# Fitting a minibinder to interferon lambda-1

The surface of interferon lambda-1 covered by this binder was a strip of leucines, isoleucine and phenylalanines, supplied by several helices and an N-terminal loop and edged with polar and charged side chains. The binder, 69 residues in three helices, laid its first helix along that strip and set its third against the target's C-terminal end.

Target sequence: MGRFQSLSPRELDAFKKAKDALEESLSTKNWSCASRPFPRIRDLRHLQVWERPVALEAELDLTLKVLEALTDSSLGTVLDQPLRTLHLIRWELQACVRARPTAGPRPRGRLQHWLHRLQEASKKESQGCLEASVTFNLFRLLTQDLKWVASGHLRA

Starting binder: NSSSSSSSSQYILLLIIAIKFQILEAAYGGSPKDKKKKKKYKKLLKKVEKQLKKGNINYDKLEKEFDEI

Computed backbone of the complex, before any changes:
């Protein structure tokens, strides 16, 4: 509970500063993607409600992996608080995922394609592609995707 | 401990986080439409936090209000 109370306006402002710094860093680079790291059908609304936290966790895992790789750069200071907050969100999502009553069914269909695409991008795409993709997806992940995960499970 | 709340309690906490990031995104945008969304999300956040403190959370109503913004 204290973790959500720690999302003060100052902590949230750190995400604005991080997004601005990341976008500026990318504007001075040539980057390209061979394929989209995030699936083109990454609309969480098309997954079953119980599948959405799994998809969001995978999105967040890639996001964290990419941003953590930047901590050794000039961006490390501006990413410190955002990374702490993202780790807390992932921890809460992991608790939600592990609370599922259905033991161990392997992902199937749209969820399997979602997970496979993210895993393949993590292995195959250049660092510049991953940085750009994560940067441009960050606020959609935190606002739209998180909203649909949270609200979908409250109805069930 | 069964009083550790159902999965619904974990998702109410995720709802709080989602609302806070909606407020941040609206503040980042700065348009009149964004300012109206920011005000609506701030009002909803206060309502969610108040219900959480009292322990009488109306999950369906809060979700409906969130989805309508």

A script chose the replacements, applying each round to the best design so far. All structures and changes in binding here were predicted by computer, not observed in an experiment.

## The middle of the first helix

Round 1 combined F21W, Q22S and Y59F. Binder F21 sat among target L12, F15, I89 and L142, Q22 hydrogen-bonded to the backbone of target T143, and Y59 grazed target L154. The variant's predicted affinity was far lower than the starting design's, and it had no reliable placement on the target. Tryptophan may have been too large for the pocket, though the other replacements could also have been responsible.

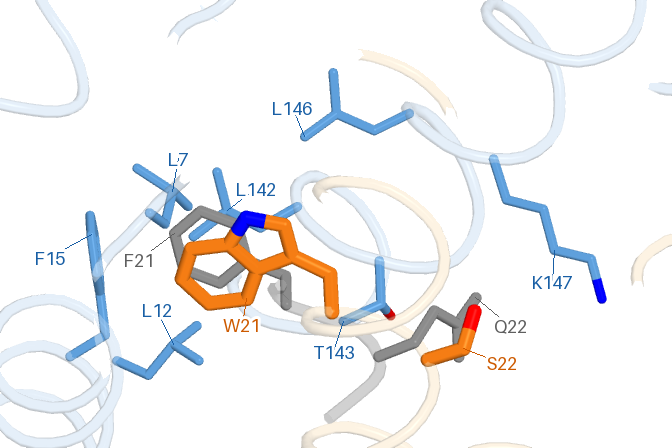
F21W and Q22S near target L12, F15, L142 and T143, with old side chains gray, new ones orange and target residues blue. Dashes in these pictures mark polar contacts in a single prediction; the text follows the consensus of the predictions, so the two can differ.

Round 2 tried L14A, I16V and Y59K. Binder L14 lay against target E92, L93, C96 and L146, whereas I16 had no steady partner and Y59 only skimmed target L154. The modeled complex suggested much looser binding, with no settled arrangement. Trimming the well-surrounded leucine to alanine plausibly left a hydrophobic gap.

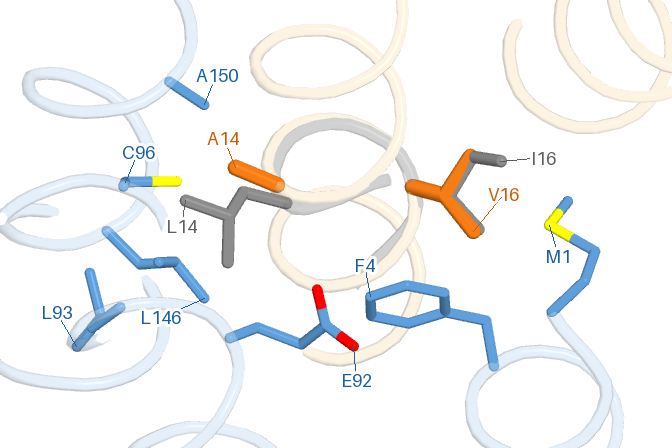
L14A and I16V, overlaid on the earlier pose, near target F4, L93, C96 and L146.

Round 3 brought L14D, L15W and Q22Y. Besides L14 in its hollow and Q22 at target T143, this involved binder L15, which touched target L154. I'd call the set a heavy loser for predicted binding, and its position on the target was uncertain. Burying an aspartate among leucines is usually costly, and the new aromatic rings may have added crowding.

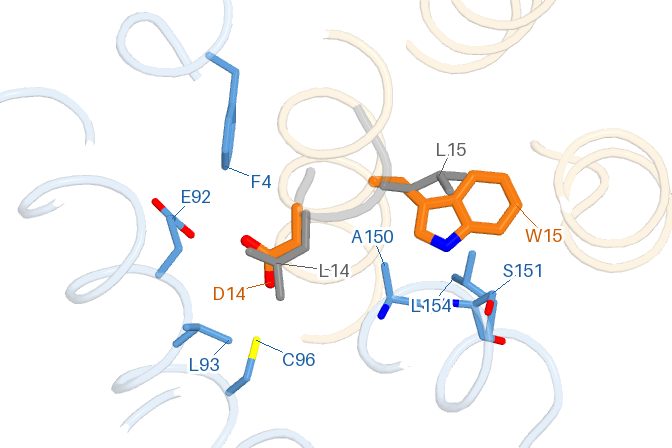
L14D and L15W, overlaid on the earlier pose, near target L93, C96 and L154.

Round 4 made L14Y, E25P and D67E. L14 again started beside target L93, while binder E25 touched target F139 and hydrogen-bonded to T143. Binder D67 had a hydrogen bond to target S151 and a salt bridge to R155. What the trio did to predicted binding was weaken it greatly, leaving no dependable complex. Proline cannot donate a helical backbone hydrogen bond, so it was a suspect alongside the bulky tyrosine.

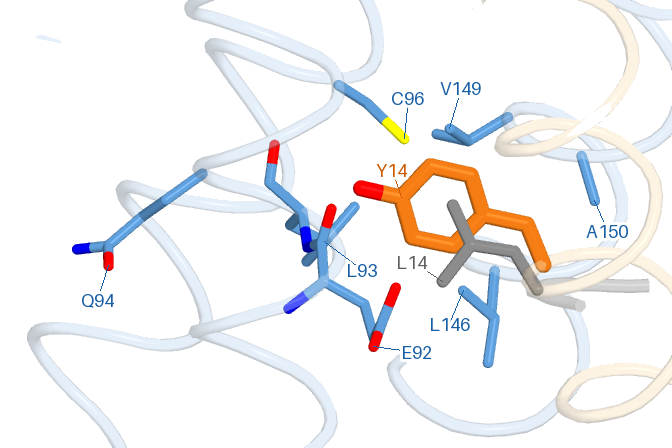
L14Y, overlaid on the earlier pose, near target E92, L93, C96 and L146.

Round 5 paired A18Y with K20S. Binder A18 faced target L146, and K20 reached across target L7 and L12 to hydrogen-bond with the backbone of F4 and L7. Predicted affinity was far lower, and the model could not place the binder with confidence. Tyrosine probably needed more room than alanine's spot offered, and serine was likely too short to reach the loop.

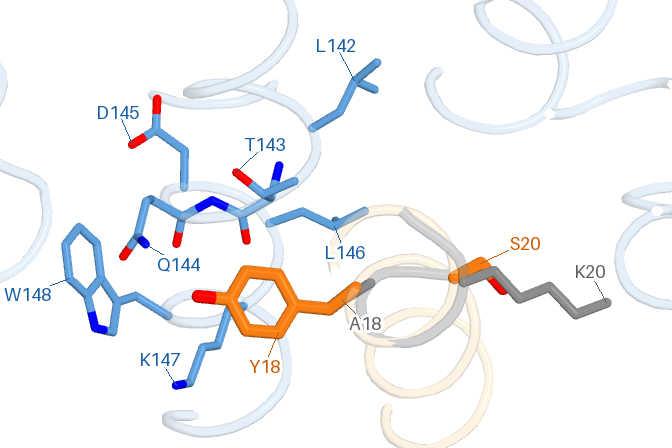
A18Y and K20S, overlaid on the earlier pose, with target L142, T143, L146 and K147.

## The borders of the hydrophobic strip

Round 6 tested Y11Q, I17K and E63L. Binder Y11 rested on target C96 and H153, and I17 nestled among target F4, L7, I89 and L146. Binder E63 touched target S151 and L154 and made both a salt bridge and a backbone hydrogen bond with R155. Modeling suggested sharply loosened binding and gave no trustworthy pose. A lysine in I17's oily surroundings seemed a poor match, although it was not tested alone.

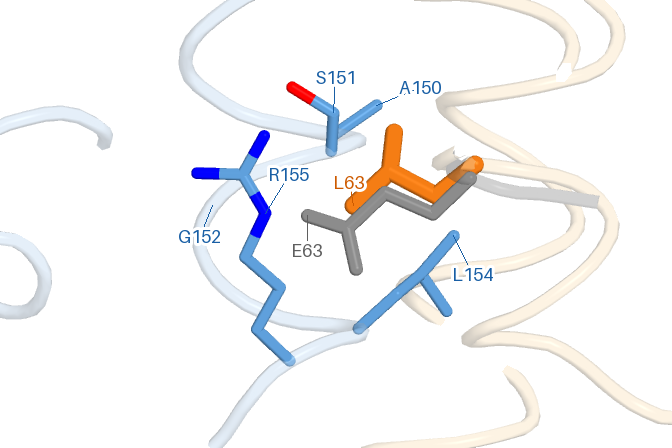
E63L, overlaid on the earlier pose, near target S151, L154 and R155.

Round 7 introduced L24V and D60Y. Binder L24 bridged target L12 and F139, and D60 brushed target L154 and R155. I'd call the pair about neutral for predicted binding, so the starting design stayed. V24 kept target L12 but lost F139, while Y60 settled against target L154. Small gains and losses may have canceled out.

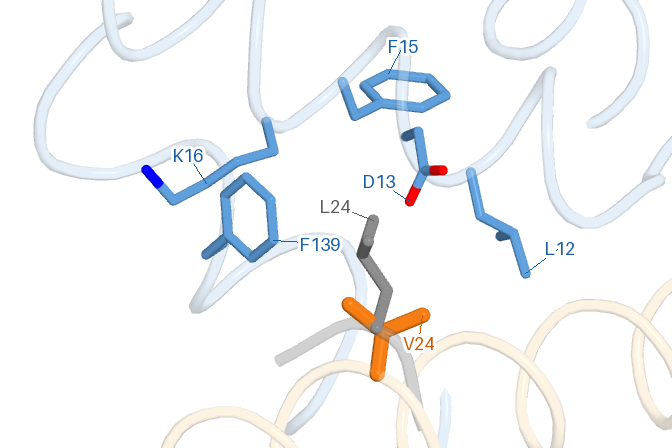
L24V near target L12, F15 and F139.

Round 8 joined Q22N with L52I. Q22 had been touching target T143 and bonding to its backbone, and L52, on the binder's second helix, met target M1. What these did to predicted binding was strengthen it, and both were carried forward. N22 still touched target T143, without the hydrogen bond in this model, and I52 had no lasting contact. Binder D67 also lost its bond to target S151, so the contacts did not explain the gain.

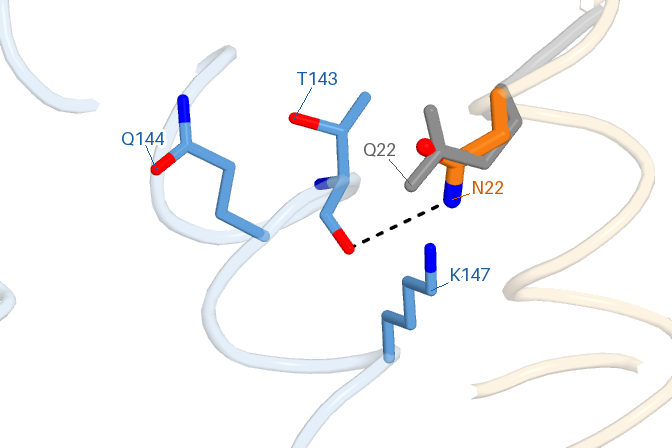
Q22N near target T143, Q144 and K147.

## The two ends of the interface

Round 9 changed only E63Q, at a binder position then leaning on target S151. Predicted affinity was far below that of the best design so far, and no convincing complex emerged. Glutamine keeps glutamate's shape and drops its charge, yet the contact with serine offered no clear reason for so large an effect.

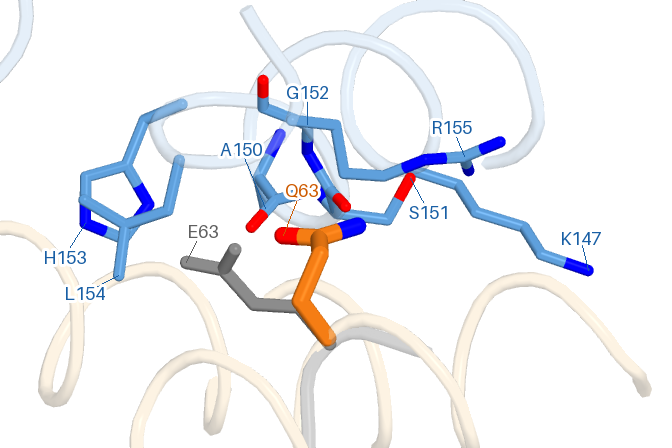
E63Q, overlaid on the earlier pose, near target S151, H153, L154 and R155.

Round 10 was another single replacement, S9E, where the binder's serine had no regular target partner. The modeled complex suggested essentially unchanged binding, and the replacement was set aside. E9 only brushed target R3 and F4, perhaps too loosely for the opposite charges of glutamate and arginine to matter.

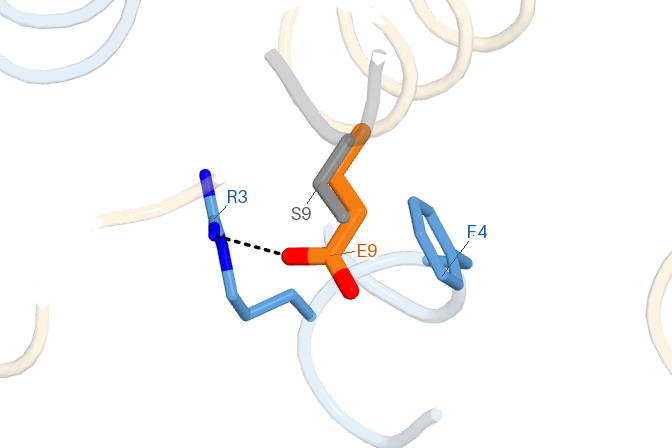
S9E near target R3 and F4.

Round 11 grouped Y11D, E63K and F66L. Y11 covered target C96 and H153, E63 met target S151, and binder F66 lay against target K147, hydrogen-bonding to it through the backbone. I'd call this a big loser in the prediction, with the binder's placement unresolved. Removing the aromatic rings and reversing a charge could each have contributed.

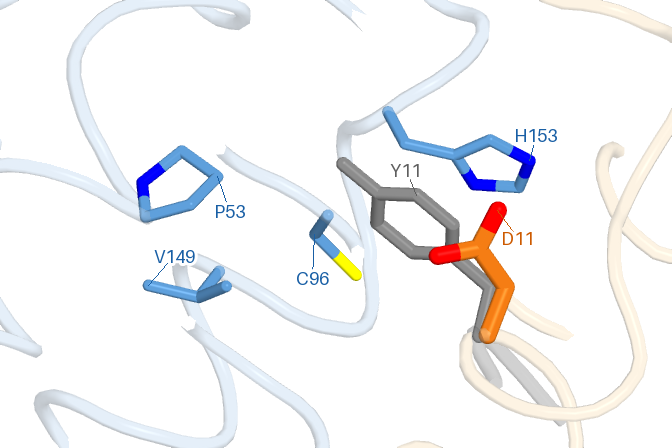
Y11D, overlaid on the earlier pose, near target P53, C96, V149 and H153.

Round 12 applied S2N, S6P and K20Q. Neither binder serine had a steady contact, while K20 lay over target L7 and L12 and bonded to L7's backbone. The effect on predicted binding was to strengthen it, making this the best design so far. Q20 kept the lysine's contacts and added target S6, P6 met target R100, and N2 stayed free. Glutamine may have offered the same hydrogen bond without a charge to bury, and proline can suit the start of a helix, but neither was isolated.

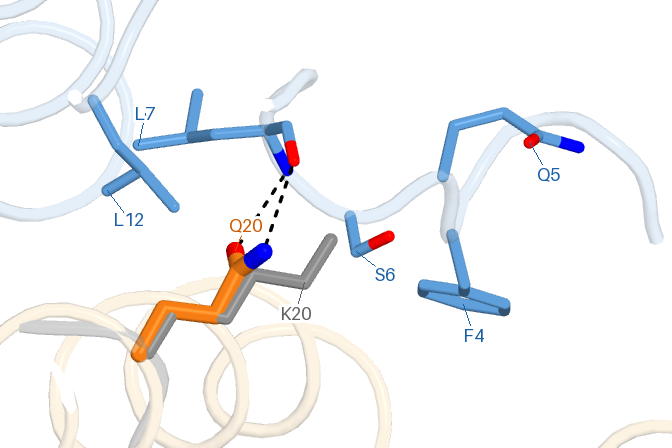
K20Q near target S6, L7 and L12.

## Along the target's N-terminal side and T143

Round 13 combined Q10I, Y11T and F21V. Binder Q10 skimmed target E92, A95, C96 and A99, Y11 still covered target C96 and H153, and F21 sat among target L7, L12, F15 and L142. Computed affinity was much lower, with no well-defined pose. Valine probably underfilled the pocket, and all the incoming residues were beta-branched, a shape that helices tend to disfavor.

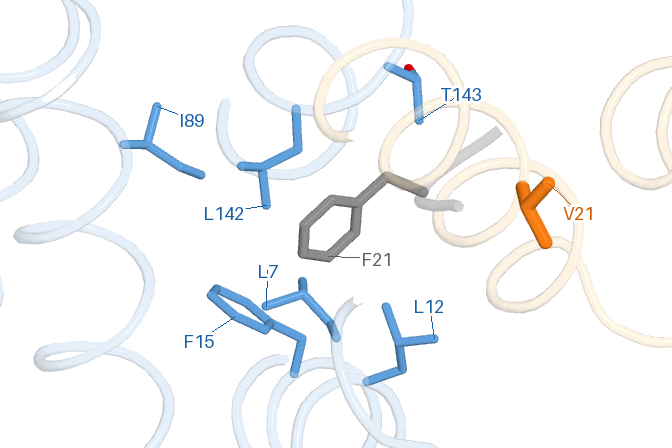
F21V, overlaid on the earlier pose, near target L7, L12, F15 and L142.

Round 14 paired S8T with E25L. Binder S8 made only glancing contact with target H153, while E25 lay against target T143 and hydrogen-bonded to it. The model suggested far looser binding and could not settle on a complex. Leucine's side chain cannot make that bond, which was a likely cost, though S8T may have shared the blame.

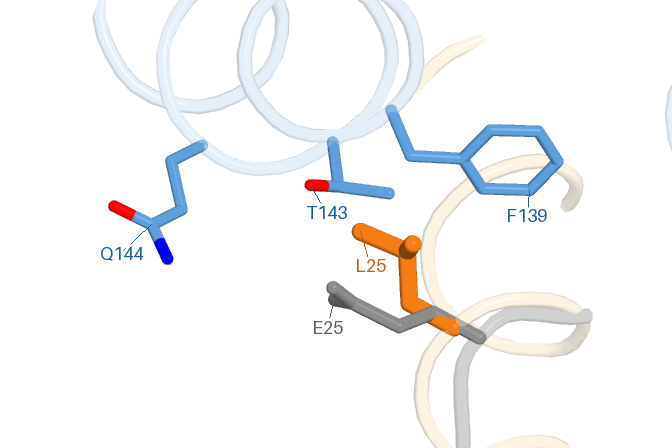
E25L, overlaid on the earlier pose, near target F139, T143 and Q144.

Round 15 tried L13R and Q20E. Binder L13 touched target E92, and Q20 spanned target S6, L7 and L12 with its bond to L7's backbone. I'd call the pair a loser for predicted binding. Yet R13 kept target E92, touched F4 and bonded to the backbone of R3, while E20 added a hydrogen bond to target S6. These contacts did not account for the decline; drawing charged groups out of water may have cost more than the bonds returned.

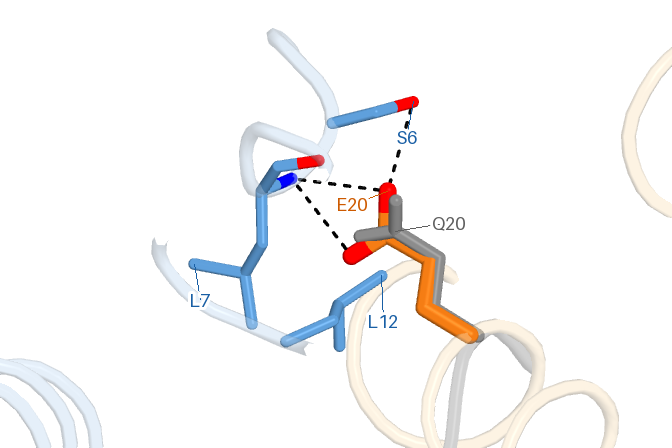
Q20E near target S6, L7 and L12.

## The supporting helices and the start of the first

Round 16 made Y41E and Y59F. Y41, on the binder's second helix, hydrogen-bonded to target K147, and Y59, on the third, rested on target L154. What this did to predicted binding was weaken it severely. The binder shifted, E41 made no steady contact, and binder E25 lost its packing against target T143, although F59 stayed on L154. Y41 may have helped hold the binder in register, but losing Y59's hydroxyl could also have mattered.

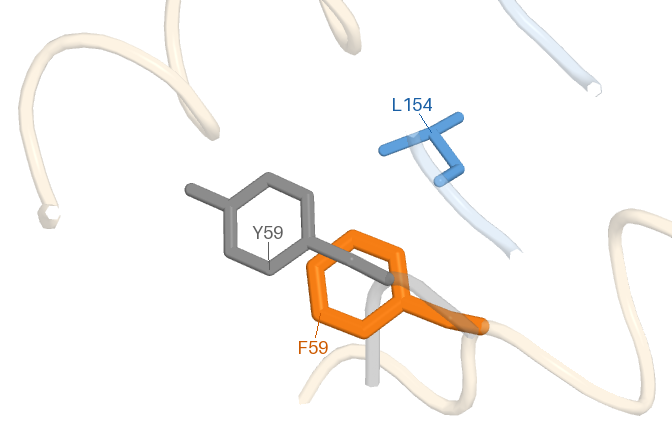
Y59F beside target L154.

Round 17 brought S7E, S9E and Q10A. Binder S7 had no steady partner, S9 now touched target F4, and Q10 hovered at target E92, A95, C96 and A99. Predicted affinity was higher than that of the best design so far, and all three were kept. E7 met target A99, E9 formed a salt bridge with target R3, and A10 sat against target E92. Binder L14 also gained target I89 and L93, so the smaller alanine may have let the helix settle closer. S9E had been neutral alone in an earlier design, which left its share uncertain.

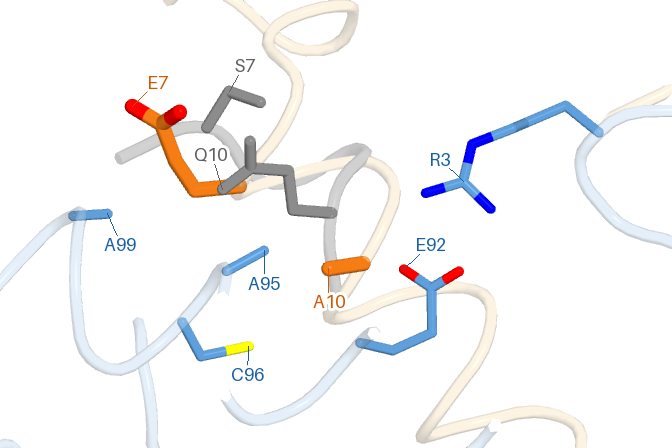
Q10A and S7E near target R3, E92, A95 and A99.

Round 18 tested E63A alone. The binder's glutamate by then touched target S151, H153 and L154, hydrogen-bonding to H153 and to L154's backbone. The modeled complex suggested tighter binding, and the replacement was kept. A63 touched only target S151, but binder D67 regained its hydrogen bond to that serine and Y59 bonded to the backbone of target A150. A small side chain may have let the third helix seat better, though size did not explain why glutamine had fared so much worse than glutamate.

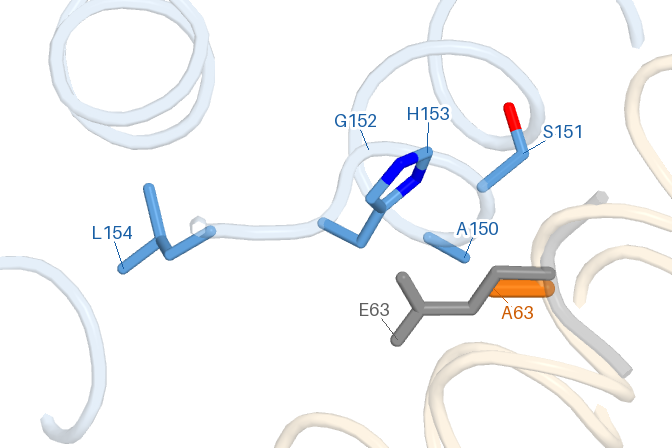
E63A near target A150, S151, H153 and L154.

## The whole interface

The best design overall came from round 18 and carried S2N, S6P, S7E, S9E, Q10A, K20Q, Q22N, L52I and E63A. It was predicted to bind far better than the starting design, with a confidently modeled interface.

Final binder: NNSSSPESEAYILLLIIAIQFNILEAAYGGSPKDKKKKKKYKKLLKKVEKQIKKGNINYDKLAKEFDEI

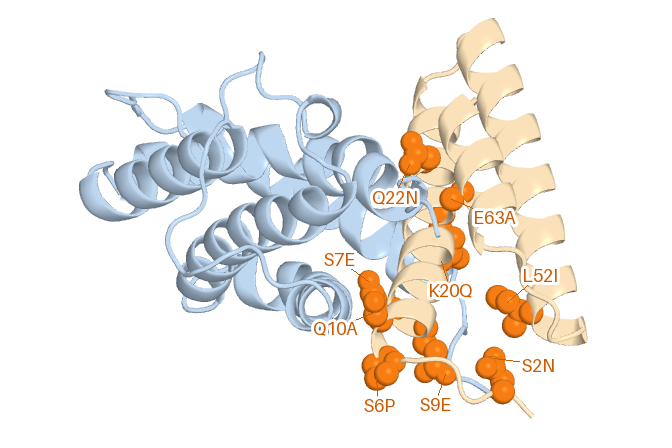
The final complex, with the target pale blue, the binder pale orange and side chains that differ from the start as orange spheres.

The predictions favored a hydrophobic core on the binder's first helix: L14 against target I89 and L93, I17 against L7 and I89, a small A18 against L146, and F21 among L7, L12, F15 and L142. Variants that resized these side chains or gave them a charge all fared badly, as did those that removed the ring of binder Y11, though always alongside other replacements.

Around that core, the predictions favored polar partners: a neutral Q20 for the backbone of target L7, N22 and E25 for target T143, Y41 for target K147, and D67 for target S151. The best design also set glutamates at binder positions 7 and 9 opposite target R100 and R3, with alanine at 10 and the ring of F66 against target K147. Alanine at 63 was the only gain traced to a single replacement. The models argued against glutamine at 63, proline in the middle of the first helix, and adding charges beside the hydrophobic strip merely to make more hydrogen bonds.